Fitting a helical minibinder to a bacterial HEPN domain

A phenylalanine in one of the target's loops marks this site, with a second phenylalanine beside it and a helical surface bearing several acidic residues nearby. The target is a bacterial HEPN domain-containing protein, and the binder is a 72-residue miniprotein that meets it with two helices. All structures here are models, and every effect on binding is a prediction drawn from them rather than a measurement.

Target sequence: MDDPKIELVQSWLTKARNDLGSARRLASDPEPYLDIAIYHCQQAAEKALKEFLVYHDIEFEKNHNLSILVDLCKGIEPSFQLFDDAAATLTPYATGYRYPNEFFEPNPDEQEVKEAIQLAQQIFDFIRDHLPEAARPRIK

Starting binder: MSEAERRERLRKALAKVISELFDIGESLMDLREEVRGIDPDLAQRIYDTLSRVVATHRALHKKLREERRIAQ

Predicted complex (target, then binder):
Amino acid sequence: MDDPKIELVQSWLTKARNDLGSARRLASDPEPYLDIAIYHCQQAAEKALKEFLVYHDIEFEKNHNLSILVDLCKGIEPSFQLFDDAAATLTPYATGYRYPNEFFEPNPDEQEVKEAIQLAQQIFDFIRDHLPEAARPRIK
Amino acid sequence: MSEAERRERLRKALAKVISELFDIGESLMDLREEVRGIDPDLAQRIYDTLSRVVATHRALHKKLREERRIAQ
């Protein structure tokens, strides 16, 4: 019987991989959905970071601030400092609809989405590679 | 200090303040919603501060993205 924590981590990392796949499809559509694609980039990174913490039994508050999650991850693996800039870059993409209408951000352009996908993929790959194979998403 | 070291220090400072402004913005949003029906003058002060926090947050986020591109 597999460890239930390992299975839960694997399930959520699979959802993070699906967020990355969604971001790519939404960005490559002939009429792209760039605001939704970039949101999925933030979600992928958030899920991956949280599952690294869950695997290591580190408690965290519910939040979308990736810089806080990266700081917690550094407590286990200091090389997470590599992602300080990426976390700060991706964090605002969680909040596109939360502020009053007067504060609406412009939609992202194609370059911004391409960079966000790259950063989210790098965070996901790093976390996957720092977890045991049983906790990683299954190859399809 | 070399130019490369100065720019790296700048990127770290930007990342830190972006994270802090994000948290403050979320807190101000939540508090404004709690006081809207109770203390309209305080809700308006919170809204005015939030507006400036969001504007600065956007400017810093844009600057960080520009600095990352320079470093590439």
């Amino acid at each position: 019987m597999d460890d239930p924590k390992i299975e839960l981590v694997q399930s959520w990392l699979t959802k993070a991989r699906n967020d990355l796949g969604s971001a790519r499809r939404l960005a490559s559509d002939p009429e792209p959905y760039l605001d939704i694609a970039i949101y999925h980039c933030q979600q992928a990174a958030e899920k991956a970071l949280k599952e690294f913490l869950v695997y290591h039994d580190i408690e965290f508050e519910k939040n979308h601030n990736l810089s806080i999650l990266v700081d917690l991850c550094k407590g286990i693996e200091p090389s997470f400092q590599l992602f300080d800039d990426a976390a700060a870059t991706l964090t605002p993409y969680a909040t596109g609809y939360r502020y009053p209408n007067e504060f609406f951000e412009p939609n992202p352009d194609e370059q911004e989405v391409k960079e966000a996908i790259q950063l989210a993929q790098q965070i996901f790959d790093f976390i996957r590679d720092h977890l045991p194979e049983a906790a990683r998403p299954r190859i399809k | 200090m070399s130019e490369a070291e100065r720019r790296e220090r700048l990127r770290k400072a930007l990342a830190k303040v972006i994270s802090e402004l994000f948290d403050i913005g979320e807190s101000l949003m939540d508090l404004r919603e709690e006081v809207r029906g109770i203390d309209p003058d305080l809700a308006q002060r919170i809204y005015d501060t939030l507006s400036r926090v969001v504007a600065t947050h956007r400017a810093l986020h844009k600057k960080l993205r520009e600095e990352r591109r320079i470093a590439q």

Each round makes replacements in the binder and compares the result with the reference, the best design so far, which is initially the starting binder.

Round 1 combines D30K and R68K. On the first helix, D30 forms a salt bridge with target R98, while R68 on the second rests against target D85 and L119. The variant is far inferior by the score and yields no reliable model of the complex. A lysine facing R98 may repel it, though neither replacement is tested alone.

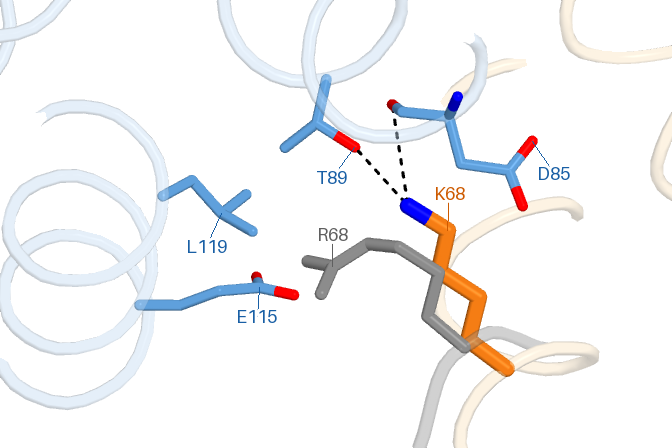
R68K beside target D85, T89, E115 and L119, with the old side chain in gray, the new one in orange and target residues in blue. These views use one predicted model apiece and draw its polar contacts as dashes; the text counts only contacts that most of the models share.

Round 2 pairs R11Q with L64K. R11, early in the first helix, is salt-bridged to target D85, and L64 in the second lies on D85 and A88. The design comes out behind in the prediction. Q11 only grazes D85, and although K64 takes over the salt bridge, binder R58 loses its own to target E105. Relocating the positive charge apparently does not compensate.

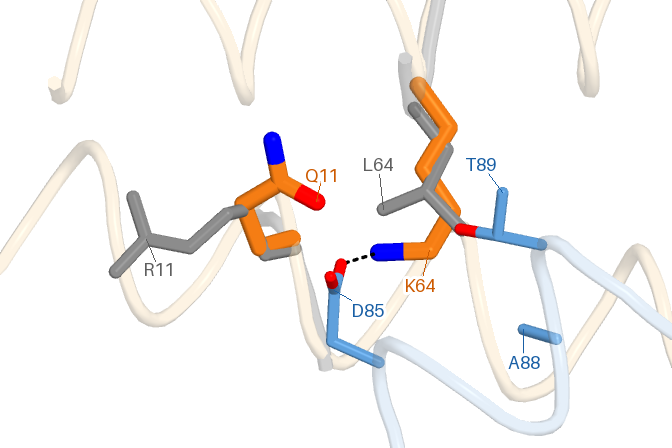
L64K and R11Q with target D85, A88 and T89.

Round 3 introduces F22Q and R58E. The first-helix F22 sits against target H64, N65, T91 and T95; the second-helix R58 pairs with target E105 and hydrogen-bonds to the backbone of F103 and F104. The result falls far behind in the prediction, with no dependable placement. Losing both a broad ring and those polar links may be too much.

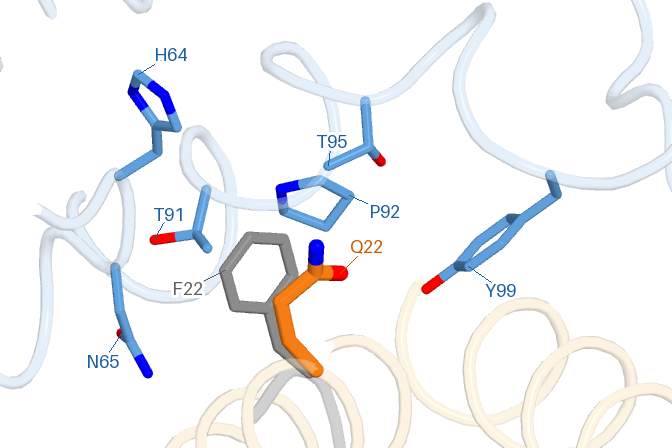
F22Q, laid onto the earlier design's pose, among target H64, N65, T91, P92, T95 and Y99.

Round 4 repeats R58E, now with R11L, changing the arginines that bridge to target E105 and D85. This variant is inferior by the score, and its position on the target is uncertain. Neither new side chain can pair with an acid, but their separate costs are unknown.

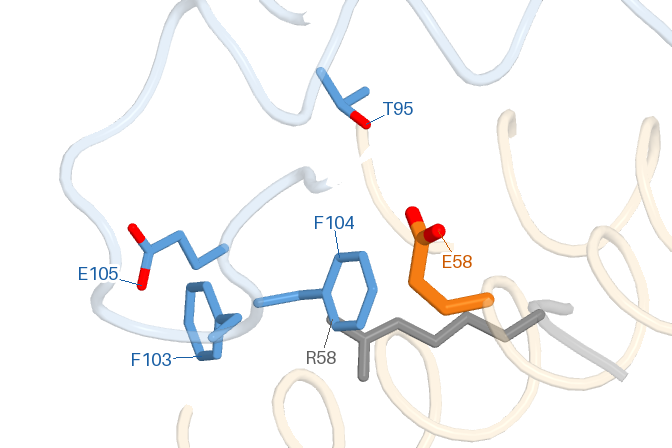
R58E near target T95, F103, F104 and E105.

Round 5 makes R11K and H61R. R11 engages target D85, while H61, on the second helix, hydrogen-bonds to the backbone of target T89 and nestles against T89, P92 and Y93. The design is greatly inferior by the score, again without a credible complex. Since lysine preserves the charge at 11, the likelier cause is a long arginine replacing the compact histidine.

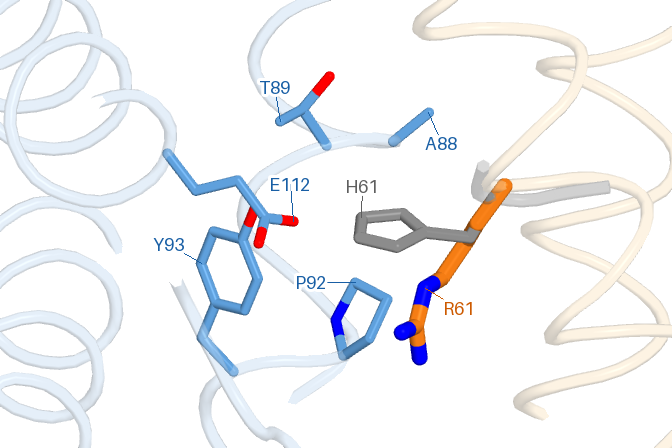
H61R with target A88, T89, P92, Y93 and E112.

Round 6 tries F22M and L64F, exchanging the ring on target H64, N65, T91 and T95 and the leucine on D85 and A88. The prediction is about level, so the reference stays. M22 keeps all but N65 and F64 adds T89, while binder S19 and D23 each lose a hydrogen bond to N65. Gains and losses may cancel.

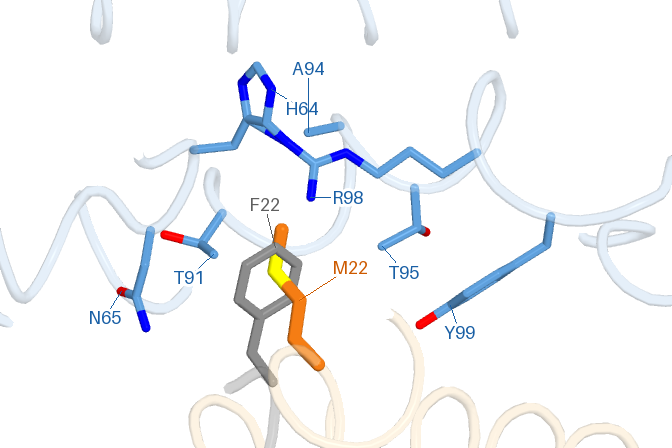
F22M among target H64, N65, T91, A94, T95, R98 and Y99.

Round 7 tests E26D alone, shortening a first-helix glutamate that leans on target R98 and forms a salt bridge with it. The score is essentially unchanged, and the replacement is not kept. D26 retains the bridge while binder D30 loses its link to R98, suggesting that the exact arrangement of these acids matters little.

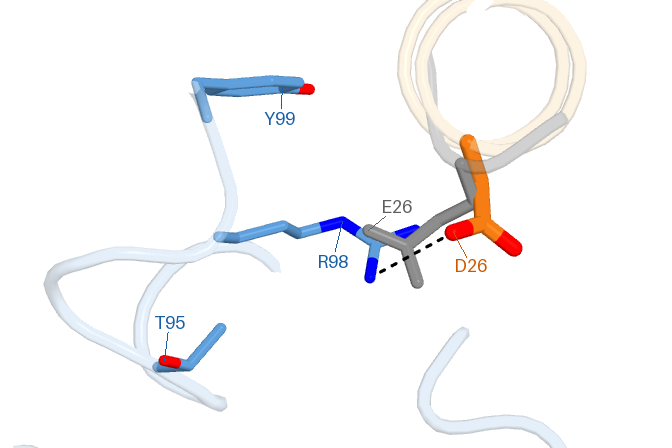
E26D beside target T95, R98 and Y99.

Round 8 brings together E20D and E26M. E20, also on the first helix, has no lasting contact with the target, whereas E26 pairs with target R98. The variant comes out ahead in the prediction and becomes the reference, with both replacements. D20 still makes no steady contact, but M26 settles on target T95, Y99 and F104, and binder F22 gains P92. The bridges to R98 disappear. A flexible nonpolar chain plausibly suits this aromatic patch better than an acid, although its effect is not isolated.

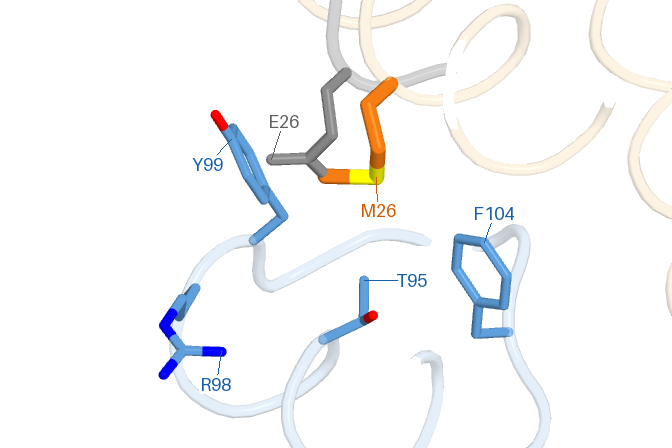
E26M with target T95, R98, Y99 and F104.

Round 9 applies S51V and R65I to the second helix. S51 just brushes target F103, and R65 lies on target T89 and bridges to E112 and E115. The design is inferior by the score. V51 does contact F103, but I65 scarcely reaches its neighbors, and binder M26 loses T95. The acidic patch probably needs a long, positive partner.

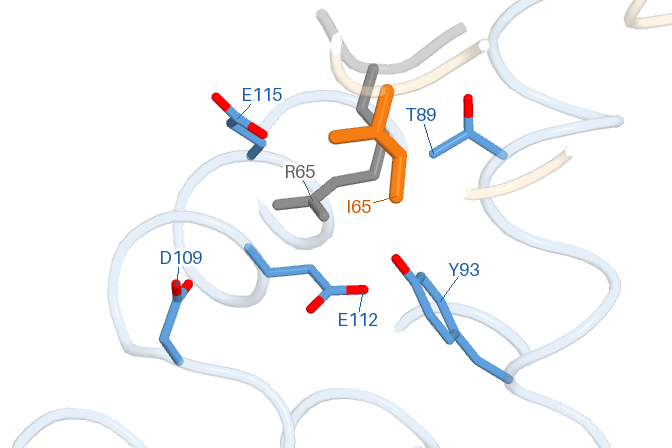
R65I near target T89, Y93, D109, E112 and E115.

Round 10 combines F22W and R58H. F22 now contacts target N65, T91 and P92, and R58 hydrogen-bonds to the backbone of target F103. The pair comes out behind in the prediction. W22 extends to H64 and T95, while H58 touches E105 without the backbone bond, and binder S19 loses its backbone bond to N65. Those lost bonds might outweigh the added packing.

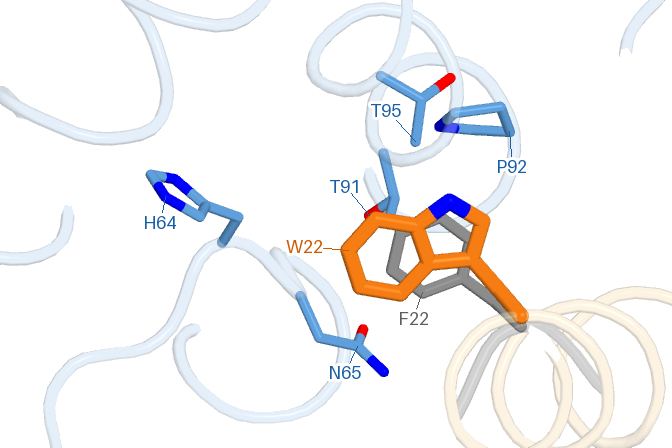
F22W against target H64, N65, T91, P92 and T95.

Round 11 makes M29I and V54S. M29 on the first helix touches target N101, F103 and F104, and V54 on the second touches F103. The variant is superior by the score, and both replacements enter the reference. I29 keeps the same partners, S54 reaches F104 as well as F103, and R58 gives up its backbone bond. Shorter side chains may let the target's paired rings sit closer.

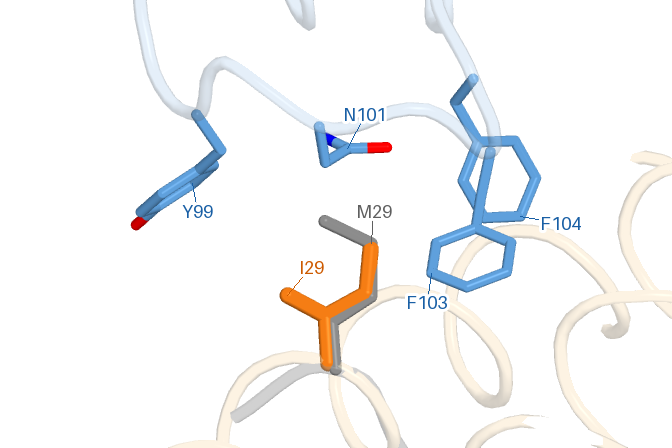
M29I with target Y99, N101, F103 and F104.

Round 12 tests D23P, at a first-helix aspartate that hydrogen-bonds to target N65. The design ends far behind in the prediction, with no trustworthy binding arrangement. Proline cannot supply that side-chain bond and lacks the backbone NH a helix needs, so it probably also distorts this stretch.

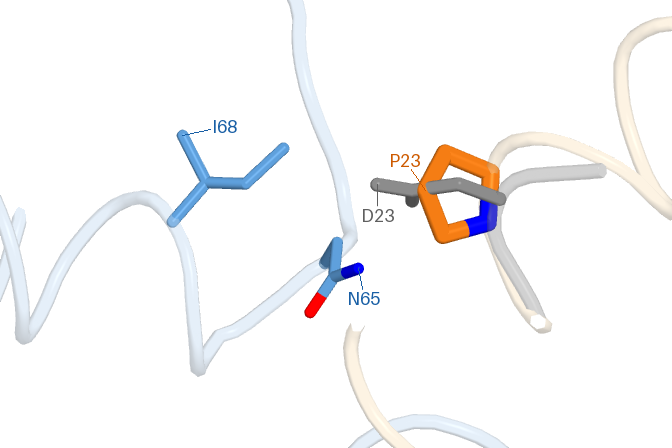
D23P, laid onto the earlier design's pose, near target N65 and I68.

Round 13 returns to F22W, this time alone, with F22 resting on target N65, T91, P92 and F104. It comes out ahead in the prediction and is carried forward. W22 keeps those contacts, adds H64 and hydrogen-bonds to T95. The indole offers a wider face and an NH donor, which likely explains the gain. The setback in round 10 may therefore reflect R58H or the different surrounding sequence.

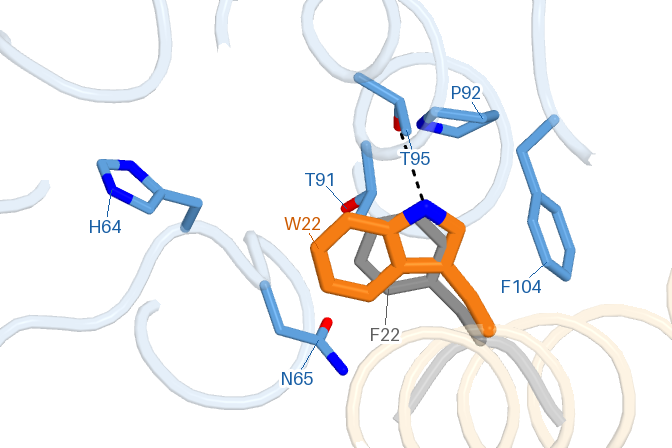
F22W among target H64, N65, T91, P92, T95 and F104.

Round 14 tries I29Q, where the isoleucine lies on target F103 and F104. The two designs are roughly tied by the score, and I29 remains. Q29 keeps both contacts and hydrogen-bonds to target N101, and binder R32 pairs with target E102, but W22 loses F104. The position seems to tolerate a polar group that still covers the rings.

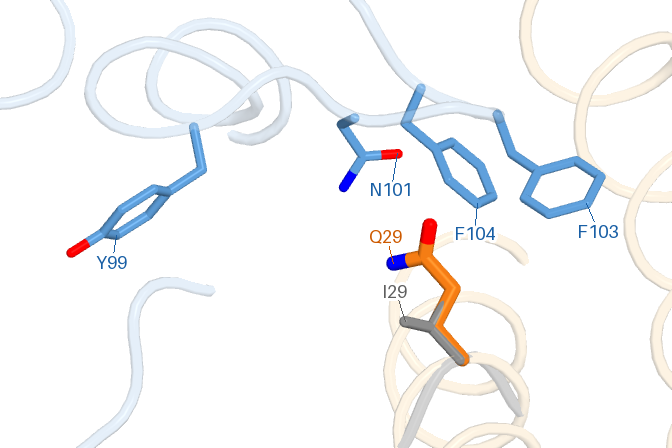
I29Q beside target Y99, N101, F103 and F104.

Round 15 pairs D23S with R58D. D23 hydrogen-bonds to target N65, and R58 by now only skims target F103. The design is superior by the score and becomes the reference. S23 preserves the bond, and D58 makes just a glancing contact with F104, so the contacts do not explain the gain. An acid at 58 is evidently acceptable here, which cautions against blaming charge alone in rounds 3 and 4.

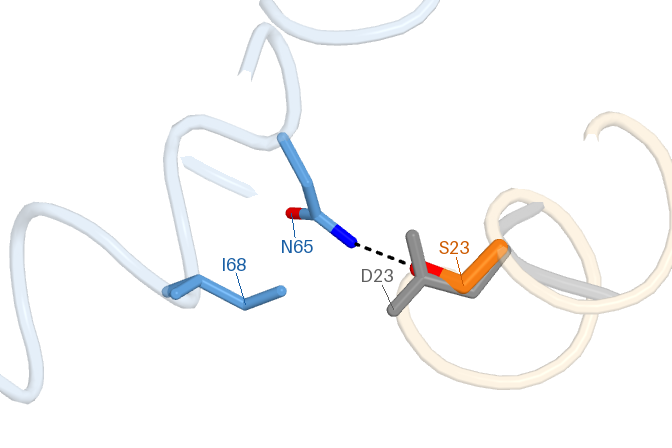
D23S near target N65 and I68.

Round 16 introduces M26Y and Y47F. M26 rests on target T95, Y99 and F104, and the second-helix Y47 on target F103. The variant comes out far behind in the prediction. Y26 trades Y99 for R98 and hydrogen-bonds to N101, and F47 adds E102, but W22 loses its bond to T95 and R65 its contact with T89. A rigid ring at 26 may crowd the tryptophan, though Y47F could also contribute.

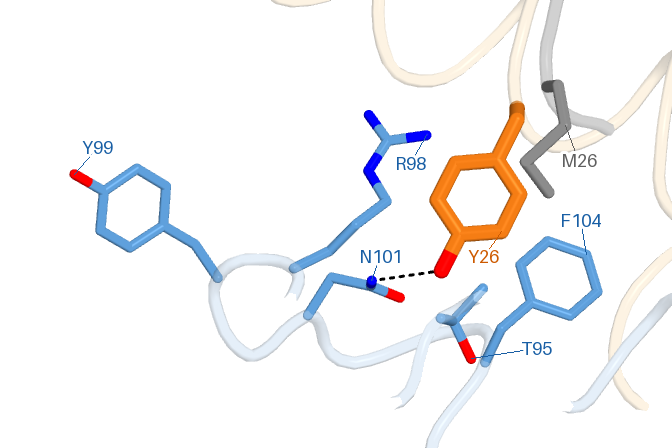
M26Y with target T95, R98, Y99, N101 and F104.

The best design overall is that of round 15, carrying E20D, F22W, D23S, E26M, M29I, V54S and R58D. It is far superior to the starting binder by the score, and its interface is modeled with confidence.

Final binder: MSEAERRERLRKALAKVISDLWSIGMSLIDLREEVRGIDPDLAQRIYDTLSRVSATHDALHKKLREERRIAQ

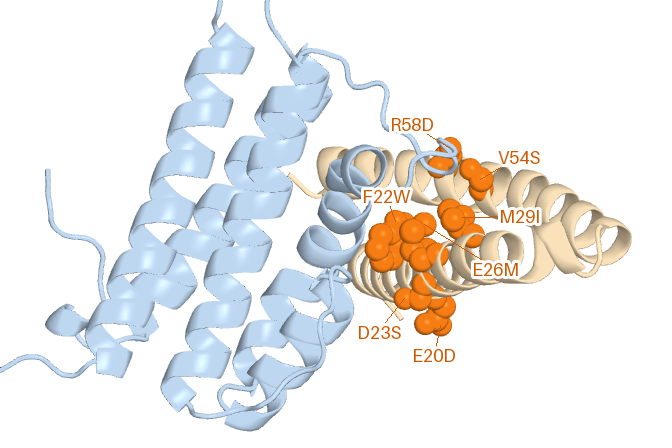
The whole final complex, with the target in pale blue, the binder in pale orange and the side chains that differ from the start as orange spheres.

For this target, the predictions favor a tryptophan at binder position 22, spanning target H64, N65, T91 and P92 and bonding to T95, with small polar residues at 19 and 23 to engage N65. They favor covering target Y99, F103 and F104 with a flexible methionine at 26, a medium-sized chain at 29 and a small one at 54, supported by binder Y47, L50 and H57. The favored designs also retain H61 against target T89, P92 and Y93, and arginines at 65, 68 and 69 facing target E112, D85 and E115. Salt bridges to target R98 and E105 appear dispensable. The clearest thing to avoid is proline at 23; on weaker evidence from paired replacements, the predictions also discourage glutamine at 22, tyrosine at 26, lysine at 30, arginine at 61 and removing the charge at 11 or 65.